# Fitting a minibinder to a DinB-like protein

The starting design is a helical, 77-residue minibinder that rests mainly by its fourth helix against a DinB-like domain-containing protein from Bacteroidota. Every structure and binding outcome described here is computed rather than measured.

Target sequence: MGVEEIINELSRNPKVFNEMLENLSSDLIIWKSKPTDWCILEIVCHLVDEEKEDFRTRVKHSLETPAKPLIPIHPQNWPAERGYLEQDFGVALKQFTTERNDSILWLRKLINPLWDSAIDHPELGKISALSFLTNWLAHDYHHIRQINAIKHSYLKHNSSDGLTYAGKW

Starting binder sequence: MKKLSPKERKELNKRLLKEMKEALKEAKKMKKKGASKEDISDYLEGFQDTISDDELYNMDYDVYDIYEFLSMYADNN

Modelled complex:
């Protein structure tokens, strides 16, 4: 999959997320199979923060200032640190759409970007802008899968059926 | 997630950093011996899979910075 195809998929995915997430019940939005799992609300807040502080920023960093070290992040701590469960779901979902659209506008304004431009990580060696861009799309698919897993688990929890006829999950 | 004491956290992060550097050393050795990018990435992903959710939650920022990129080593180097 080439750079243009990756950017096109990133541009389409707000529609995918919105169709999956619009008009969900408030019970489903905050539902957790285990107390330590993330709920859908936390995932959407995470998507907003990952867009701003991880993928868009790291692609830009690797293209524009690859000689500077990356700013470390620890997204596993963000749900508690940033109060994800206290956020408004509709606002968070709109914020994700807005941030992704801004990301696409920025990506499409780039003139002959050097996708092989790479940061030089002190332990890992090179990590290219192309690698960050590619994993940006993979991250969308990861969370689409995670949201579907939550919905499936919620359906199973609220039914008297094991849901095995449709295949094992 | 279980939040560790400062002492437990320091000991965990020292161990994890050592183990990640050892995994990277093995990955570099595999590359010199002609292993495929897929085999090297699978090895490093296998190491990442040994890290529990509690351990991940308690990583320092600099340790997590190495952890998150481990499996990308072969594709970029």
């Amino acid at each position: 999959m080439g750079v243009e195809e990756i950017i096109n998929e990133l541009s389409r995915n707000p529609k995918v997320f919105n169709e999956m997430l619009e008009n969900l019940s408030s019970d489903l939005i905050i539902w957790k199979s285990k107390p330590t799992d993330w709920c859908i609300l936390e995932i959407v807040c995470h998507l907003v923060d990952e867009e701003k502080e991880d993928f868009r920023t790291r692609v830009k960093h690797s293209l524009e200032t690859p000689a500077k070290p990356l700013i470390p992040i620890h997204p596993q701590n963000w749900p508690a640190e940033r109060g994800y469960l206290e956020q408004d779901f509709g606002v968070a979902l709109k914020q994700f759409t807005t941030e992704r659209n801004d990301s696409i506008l920025w990506l499409r304004k780039l003139i002959n970007p050097l996708w092989d431009s790479a940061i030089d990580h002190p332990e890992l060696g090179k990590i290219s802008a192309l690698s960050f861009l590619t994993n940006w799309l993979a991250h969308d698919y990861h969370h689409i899968r995670q949201i579907n897993a939550i919905k499936h688990s919620y359906l199973k929890h609220n039914s008297s059926d094991g849901l095995t006829y449709a295949g094992k999950w | 997630m279980k939040k560790l004491s400062p002492k437990e956290r320091k000991e965990l992060n020292k161990r994890l950093l050592k183990e990640m550097k050892e995994a990277l050393k093995e990955a570099k050795k595999m590359k010199k011996k002609g292993a495929s990018k897929e085999d090297i990435s699978d090895y490093l992903e296998g190491f990442q899979d040994t890290i529990s959710d509690d351990e991940l939650y308690n990583m320092d920022y600099d340790v997590y910075d190495i952890y998150e990129f481990l499996s990308m080593y072969a594709d970029n180097n």

Near the beginning of helix 4, binder Tyr61 and Tyr64 lie against the target stretch from Pro72 to Pro75, while the backbones of binder Leu56 and Met59 hydrogen-bond to target His74. Midway along, binder Phe69 meets a largely hydrophobic patch formed by target Leu70, His121, Leu124, Ile127 and Phe132.

At the far end, binder Asn76 and Asn77 hydrogen-bond to the backbone of the target strand running from Leu124 to Ser128. Helix 1 contributes too, with a salt bridge from binder Lys21 to target Glu123.

## Round 1: Phe69Tyr

Problem: What does a hydroxyl do on the ring in the middle of the binder's fourth helix?

Solution: Phe69Tyr decreases predicted affinity, so the starting design remains the baseline, the design on which the next replacement is made.

Tyrosine keeps the packing against target Leu70, Leu124, Ile127 and Phe132, loses His121 and gains a hydrogen bond to Arg58. However, that arginine loses its salt bridge with binder Glu68, and binder Tyr73 comes away from target Leu124. The new bond may be too little compensation for these losses and for bringing a polar group to a greasy surface.

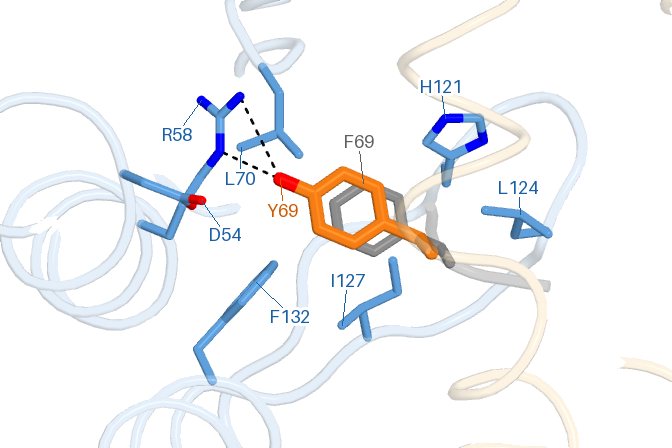
Phe69Tyr, with the old side chain in gray, the new one in orange and target residues, including Arg58, Leu124 and Phe132, in blue. Each close-up shows one of several predicted models, with close polar atoms joined by dashes; the text follows the consensus of the predictions, so the two can differ.

## Round 2: Phe69Met

Problem: How does a flexible hydrophobic side chain fare at the same binder position?

Solution: Predicted affinity increases with Phe69Met, and this design becomes the baseline.

Methionine gives up target His121 but still reaches Leu70, Leu124, Ile127 and Phe132. Its nonpolar, bendable chain plausibly fits among them more comfortably than either rigid ring.

Other contacts shift as well. Binder Glu68 no longer sits near the like charge of target Asp54, and the backbone of binder Tyr57 gains a hydrogen bond to target Asn77, while binder Asp65 loses one to target His121. Some of the benefit may come from this wider adjustment.

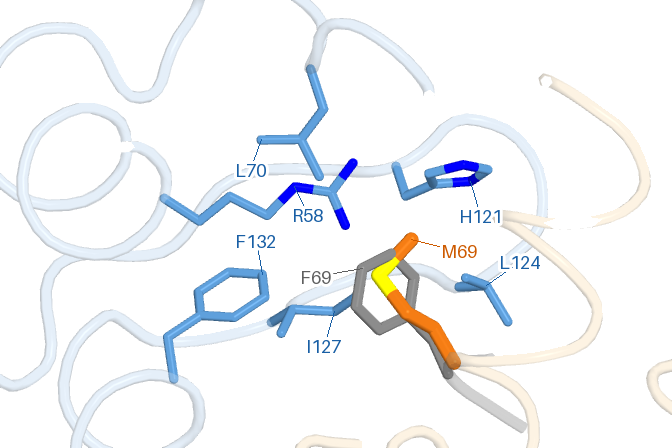
Phe69Met among target Leu70, His121, Leu124, Ile127 and Phe132.

## Round 3: Tyr61Pro

Problem: What happens when proline replaces the tyrosine at the beginning of binder helix 4?

Solution: Tyr61Pro increases predicted affinity and joins Met69 in the baseline.

In the preceding baseline, tyrosine lies against target Pro72, Ile73 and His74 and hydrogen-bonds to Glu81. Proline gives up that bond but keeps all three packing partners, and neighboring binder Asp62 now touches target Pro72. Proline often suits the first turn of a helix, so it may steady the backbone while its compact ring fits close to the target loop.

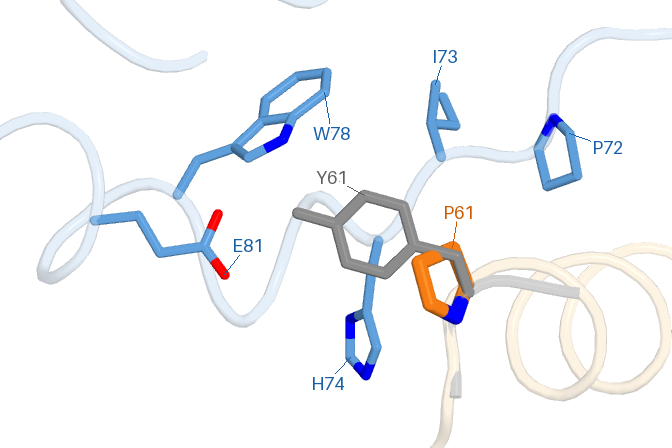
Tyr61Pro beside target Pro72, Ile73, His74, Trp78 and Glu81.

## Round 4: Pro61Phe

Problem: How does an aromatic ring without a hydroxyl compare at binder position 61?

Solution: Pro61Phe brings a large decrease in predicted affinity, and proline stays.

Phenylalanine touches target Pro72 and His74 but misses Ile73, and binder Asp62 loses its contact with target Pro72. Hydrophobicity alone appears insufficient here. The likely costs are a poorer fit to the loop and the loss of proline's backbone restraint.

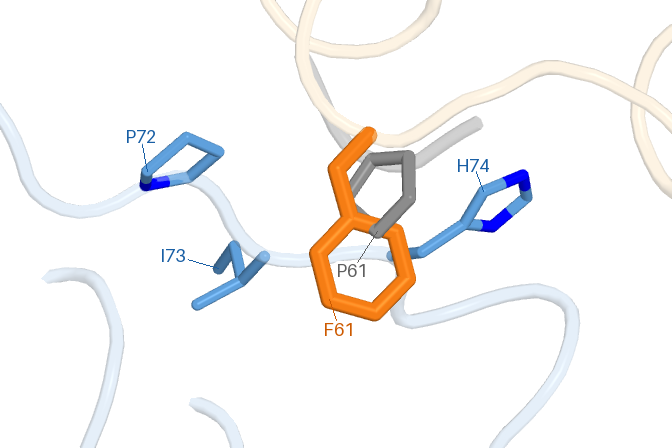
Pro61Phe with target Pro72, Ile73 and His74.

## Round 5: Tyr57Asn

Problem: What follows from trading a ring in binder helix 3 for a small amide?

Solution: Predicted affinity is essentially unchanged by Tyr57Asn, so the baseline keeps tyrosine.

Binder Tyr57 both leans on target Asn77 and hydrogen-bonds to it through the backbone. Asparagine loses the packing but preserves the bond, which suggests that the ring adds little.

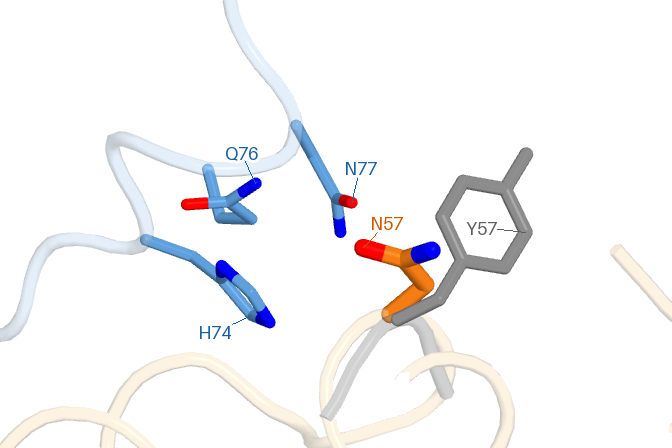
Tyr57Asn near target His74, Gln76 and Asn77.

## Round 6: Leu70Gln

Problem: Does it matter if a leucine in binder helix 4 becomes polar?

Solution: With Leu70Gln, predicted affinity decreases, and the replacement is dropped.

Both side chains only graze target Leu124, so the interface contacts do not explain the result. One possibility is that leucine supports the binder's own fold in a way that glutamine cannot.

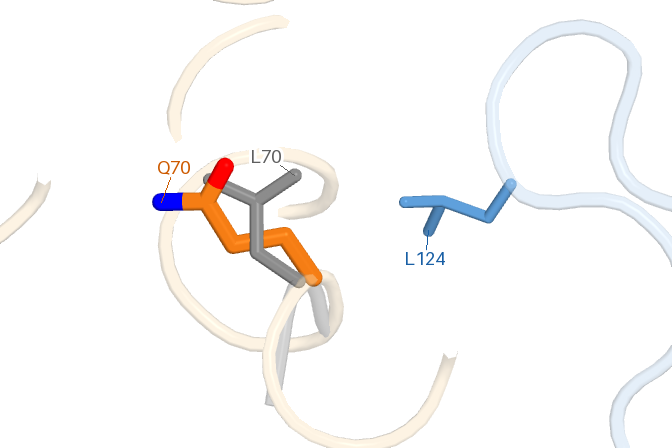
Binder Leu70Gln next to target Leu124.

## Round 7: Leu56Ile

Problem: What is the effect of moving a side-chain branch in binder helix 3?

Solution: Leu56Ile leaves predicted affinity about level, and leucine is retained.

Either residue hydrogen-bonds to target His74 through its backbone. That contact uses atoms the two isomers share, which probably explains why the different branching is tolerated.

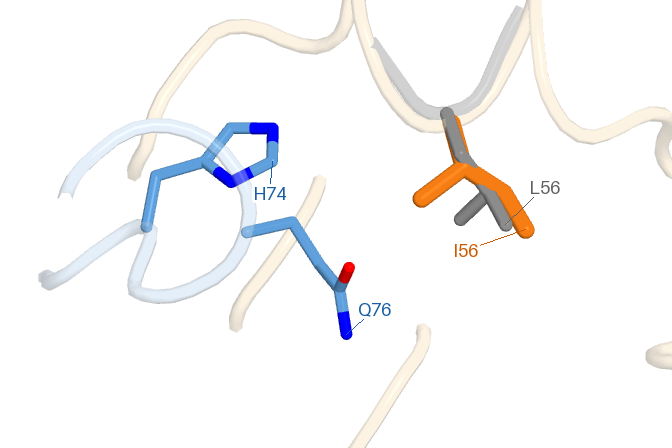
Leu56Ile alongside target His74 and Gln76.

## Round 8: Tyr73Lys

Problem: How does a positive charge fare in place of a ring late in binder helix 4?

Solution: Predicted affinity decreases sharply with Tyr73Lys, so tyrosine stays.

Like tyrosine, lysine rests against target Leu124, and it adds a hydrogen bond to that residue's backbone. One turn along, however, binder Asn76 loses its packing with target Lys126 and Ile127 and its bond to the backbone of Ser128. The ring may help position the end of the helix, and one new bond seems a poor exchange for the contacts lost there.

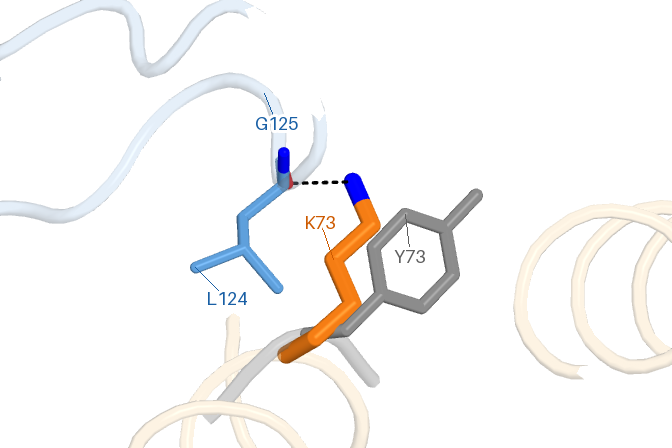
Tyr73Lys beside target Leu124 and Gly125.

## Round 9: Asn76Val

Problem: What if the amide at the end of binder helix 4 gives way to a nonpolar group?

Solution: Asn76Val greatly decreases predicted affinity and is not carried forward.

Asparagine nestles against target Lys126 and Ile127 and hydrogen-bonds to Ser131 and to both the backbone and side chain of Ser128. Valine's side chain cannot form these bonds, and only the Lys126 contact survives.

The disturbance spreads: binder Met69 loses target Ile127 and Phe132, and binder Met72 also loses Phe132. This suggests that the polar network helps hold the helix against the hydrophobic patch.

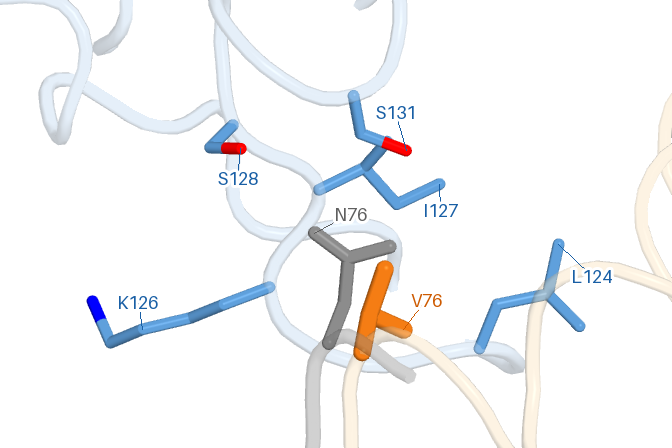
Asn76Val with target Lys126, Ile127, Ser128 and Ser131.

## Round 10: Asn76Asp

Problem: How does a negatively charged side chain behave at binder position 76?

Solution: Asn76Asp makes no appreciable difference to predicted affinity, and the baseline stands.

Aspartate has nearly the shape of asparagine. It retains the hydrogen bonds to target Ser128 and Ser131 and the packing with Lys126 and Ile127, adding some against Ser128. Taken with the valine result, this points to a need for a short side chain that accepts hydrogen bonds, charged or not.

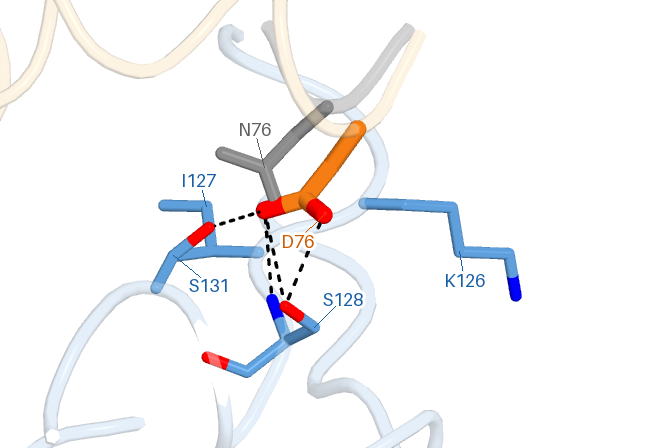
Asn76Asp facing target Lys126, Ile127, Ser128 and Ser131.

## Round 11: Asn77Ser

Problem: What comes of shortening the binder's last side chain?

Solution: Predicted affinity holds roughly steady with Asn77Ser, and asparagine remains in the baseline.

Binder Asn77 hydrogen-bonds to the backbones of target Leu124 and Lys126 and touches Gly125 and Lys126. Serine makes no lasting contact, and binder Asn76 also slips off target Lys126. These interactions may be worth less than they appear, perhaps because a chain end is mobile and costly to pin down.

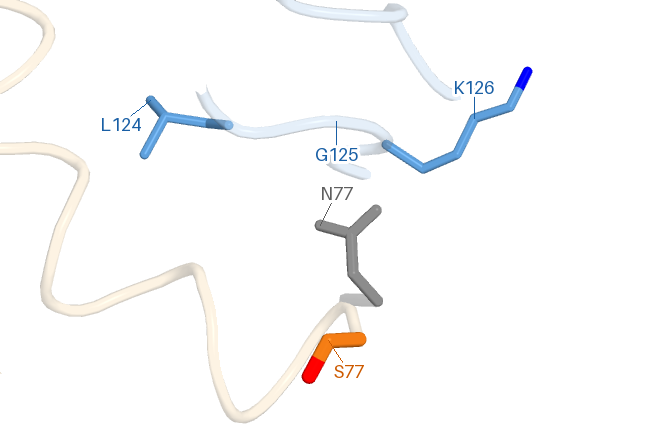
Binder Asn77Ser near target Leu124, Gly125 and Lys126.

## Round 12: Asp62Lys

Problem: What does reversing a charge early in binder helix 4 do?

Solution: Asp62Lys yields much the same predicted affinity, so aspartate is kept.

Aspartate sits against target Pro72, whereas lysine only brushes it. Neither forms a salt bridge with the target, so both the charge and this particular contact seem to matter little.

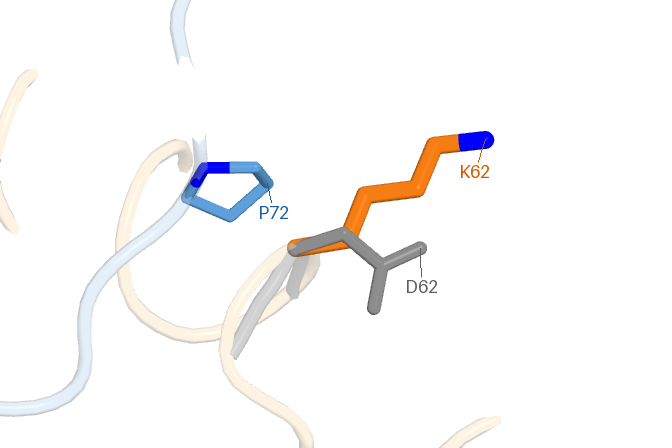
Asp62Lys beside target Pro72.

## Round 13: Pro61Trp

Problem: How does the largest aromatic side chain fare at binder position 61?

Solution: A steep decrease in predicted affinity follows Pro61Trp, leaving proline in place.

Like phenylalanine, tryptophan keeps target Pro72 and His74 but loses Ile73. The original tyrosine does reach Ile73 and still trails proline, so that contact is unlikely to be the whole explanation. A preference for a compact, rigid start to the helix fits all four residues.

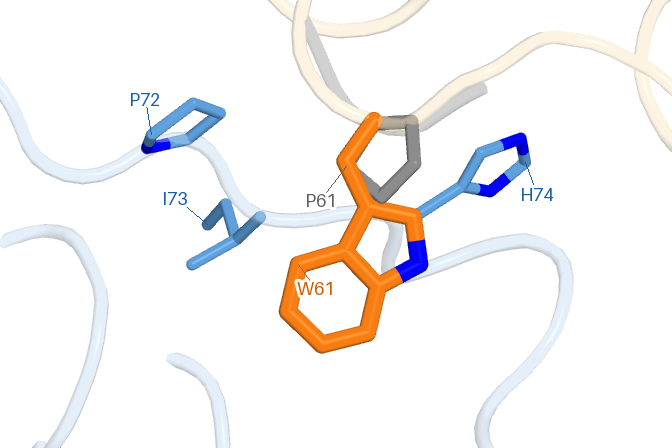
Pro61Trp against target Pro72, Ile73 and His74.

## Round 14: Met59His

Problem: What happens with histidine in the binder loop leading into helix 4?

Solution: Met59His decreases predicted affinity by a wide margin, and methionine stays.

In the baseline, the backbone of binder Met59 hydrogen-bonds to target His74. The variant cannot be placed reliably on the target, so its contacts are unknown. Methionine's side chain may support the shape of the loop, but that is conjecture.

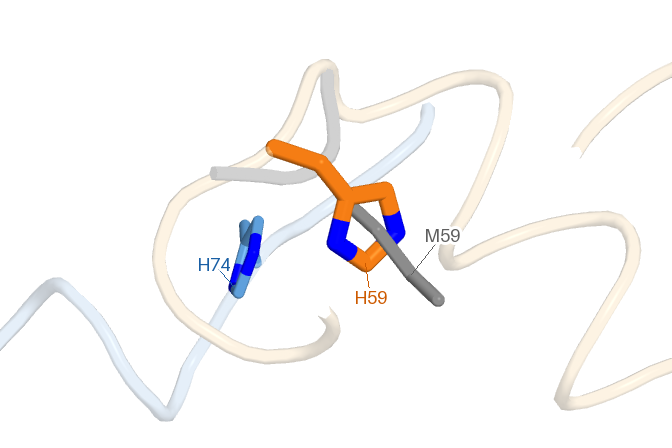
Met59His near target His74, with the variant overlaid on the earlier design's pose.

## Round 15: Tyr64Phe

Problem: Does the hydroxyl of Tyr64, in binder helix 4, make a difference?

Solution: After Tyr64Phe, predicted affinity is about where it was, and the baseline keeps tyrosine.

Both rings lie against target His74, Pro75 and Gln76. The aromatic surface appears to do the work, with little help from the hydroxyl.

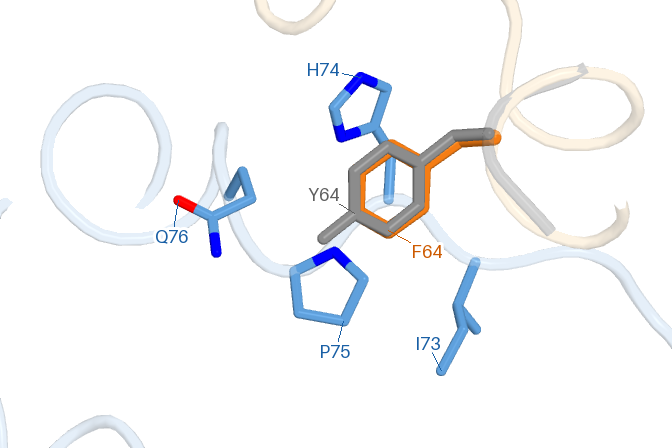
Tyr64Phe along target Ile73, His74, Pro75 and Gln76.

## Round 16: Asn77Asp

Problem: What is the effect of an acidic side chain on the binder's last residue?

Solution: Predicted affinity decreases with Asn77Asp, and the baseline is retained.

Aspartate loses asparagine's hold on target Leu124, Gly125 and Lys126. Binder Asn76 gains a bond to the backbone of target Lys126 but loses its packing with Lys126 and Ile127, and binder Met69 loses Ile127 too.

Serine also sheds the terminal contacts, without a clear penalty, so charge is the likelier cause. A carboxylate cannot donate hydrogen bonds and may be repelled by the strand's carbonyl oxygens, unsettling its neighbors.

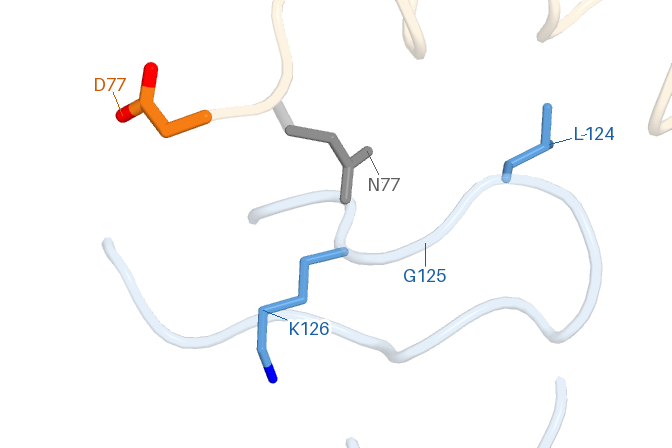
Binder Asn77Asp with target Leu124, Gly125 and Lys126.

## The resulting design

The best design carries Phe69Met and Tyr61Pro. Its predicted affinity is far higher than that of the starting design, and its interface is modelled with confidence.

Final binder sequence: MKKLSPKERKELNKRLLKEMKEALKEAKKMKKKGASKEDISDYLEGFQDTISDDELYNMDPDVYDIYEMLSMYADNN

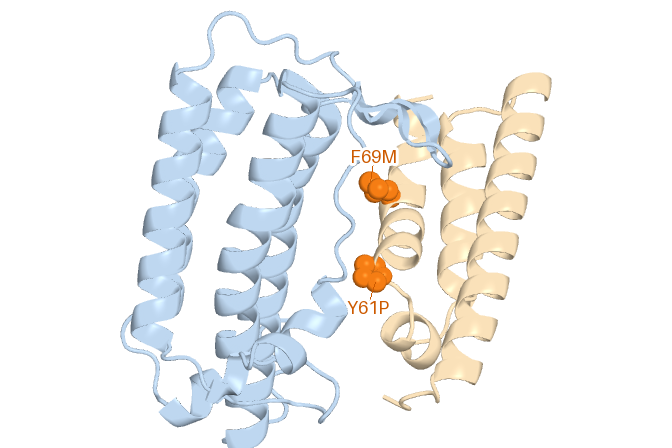
The final complex, with the target in pale blue, the binder in pale orange and the side chains from Tyr61Pro and Phe69Met as orange spheres.

## What this target wants from a binder

The predictions favor a helix supported at three places. Against target Pro72 to His74, they prefer compact, rigid proline at binder position 61. At the patch of target Leu70, Leu124, Ile127 and Phe132, they prefer flexible, nonpolar methionine at binder position 69. Beside target Ser128 and Ser131, they call for a short hydrogen-bond acceptor, asparagine or aspartate, at binder position 76.

Around these anchors, they favor keeping binder Met59, Leu70 and Tyr73, with either tyrosine or phenylalanine at 64 and a neutral polar residue at 77. Binder positions 56, 57 and 62 each tolerate the one alternative tried.

The binder choices to avoid, on these predictions, are bulky rings at 61, tyrosine at 69, valine at 76, lysine at 73, aspartate at 77, histidine at 59 and glutamine at 70. An added hydrogen bond does not ensure higher predicted affinity, especially when nearby packing against the target strand is lost.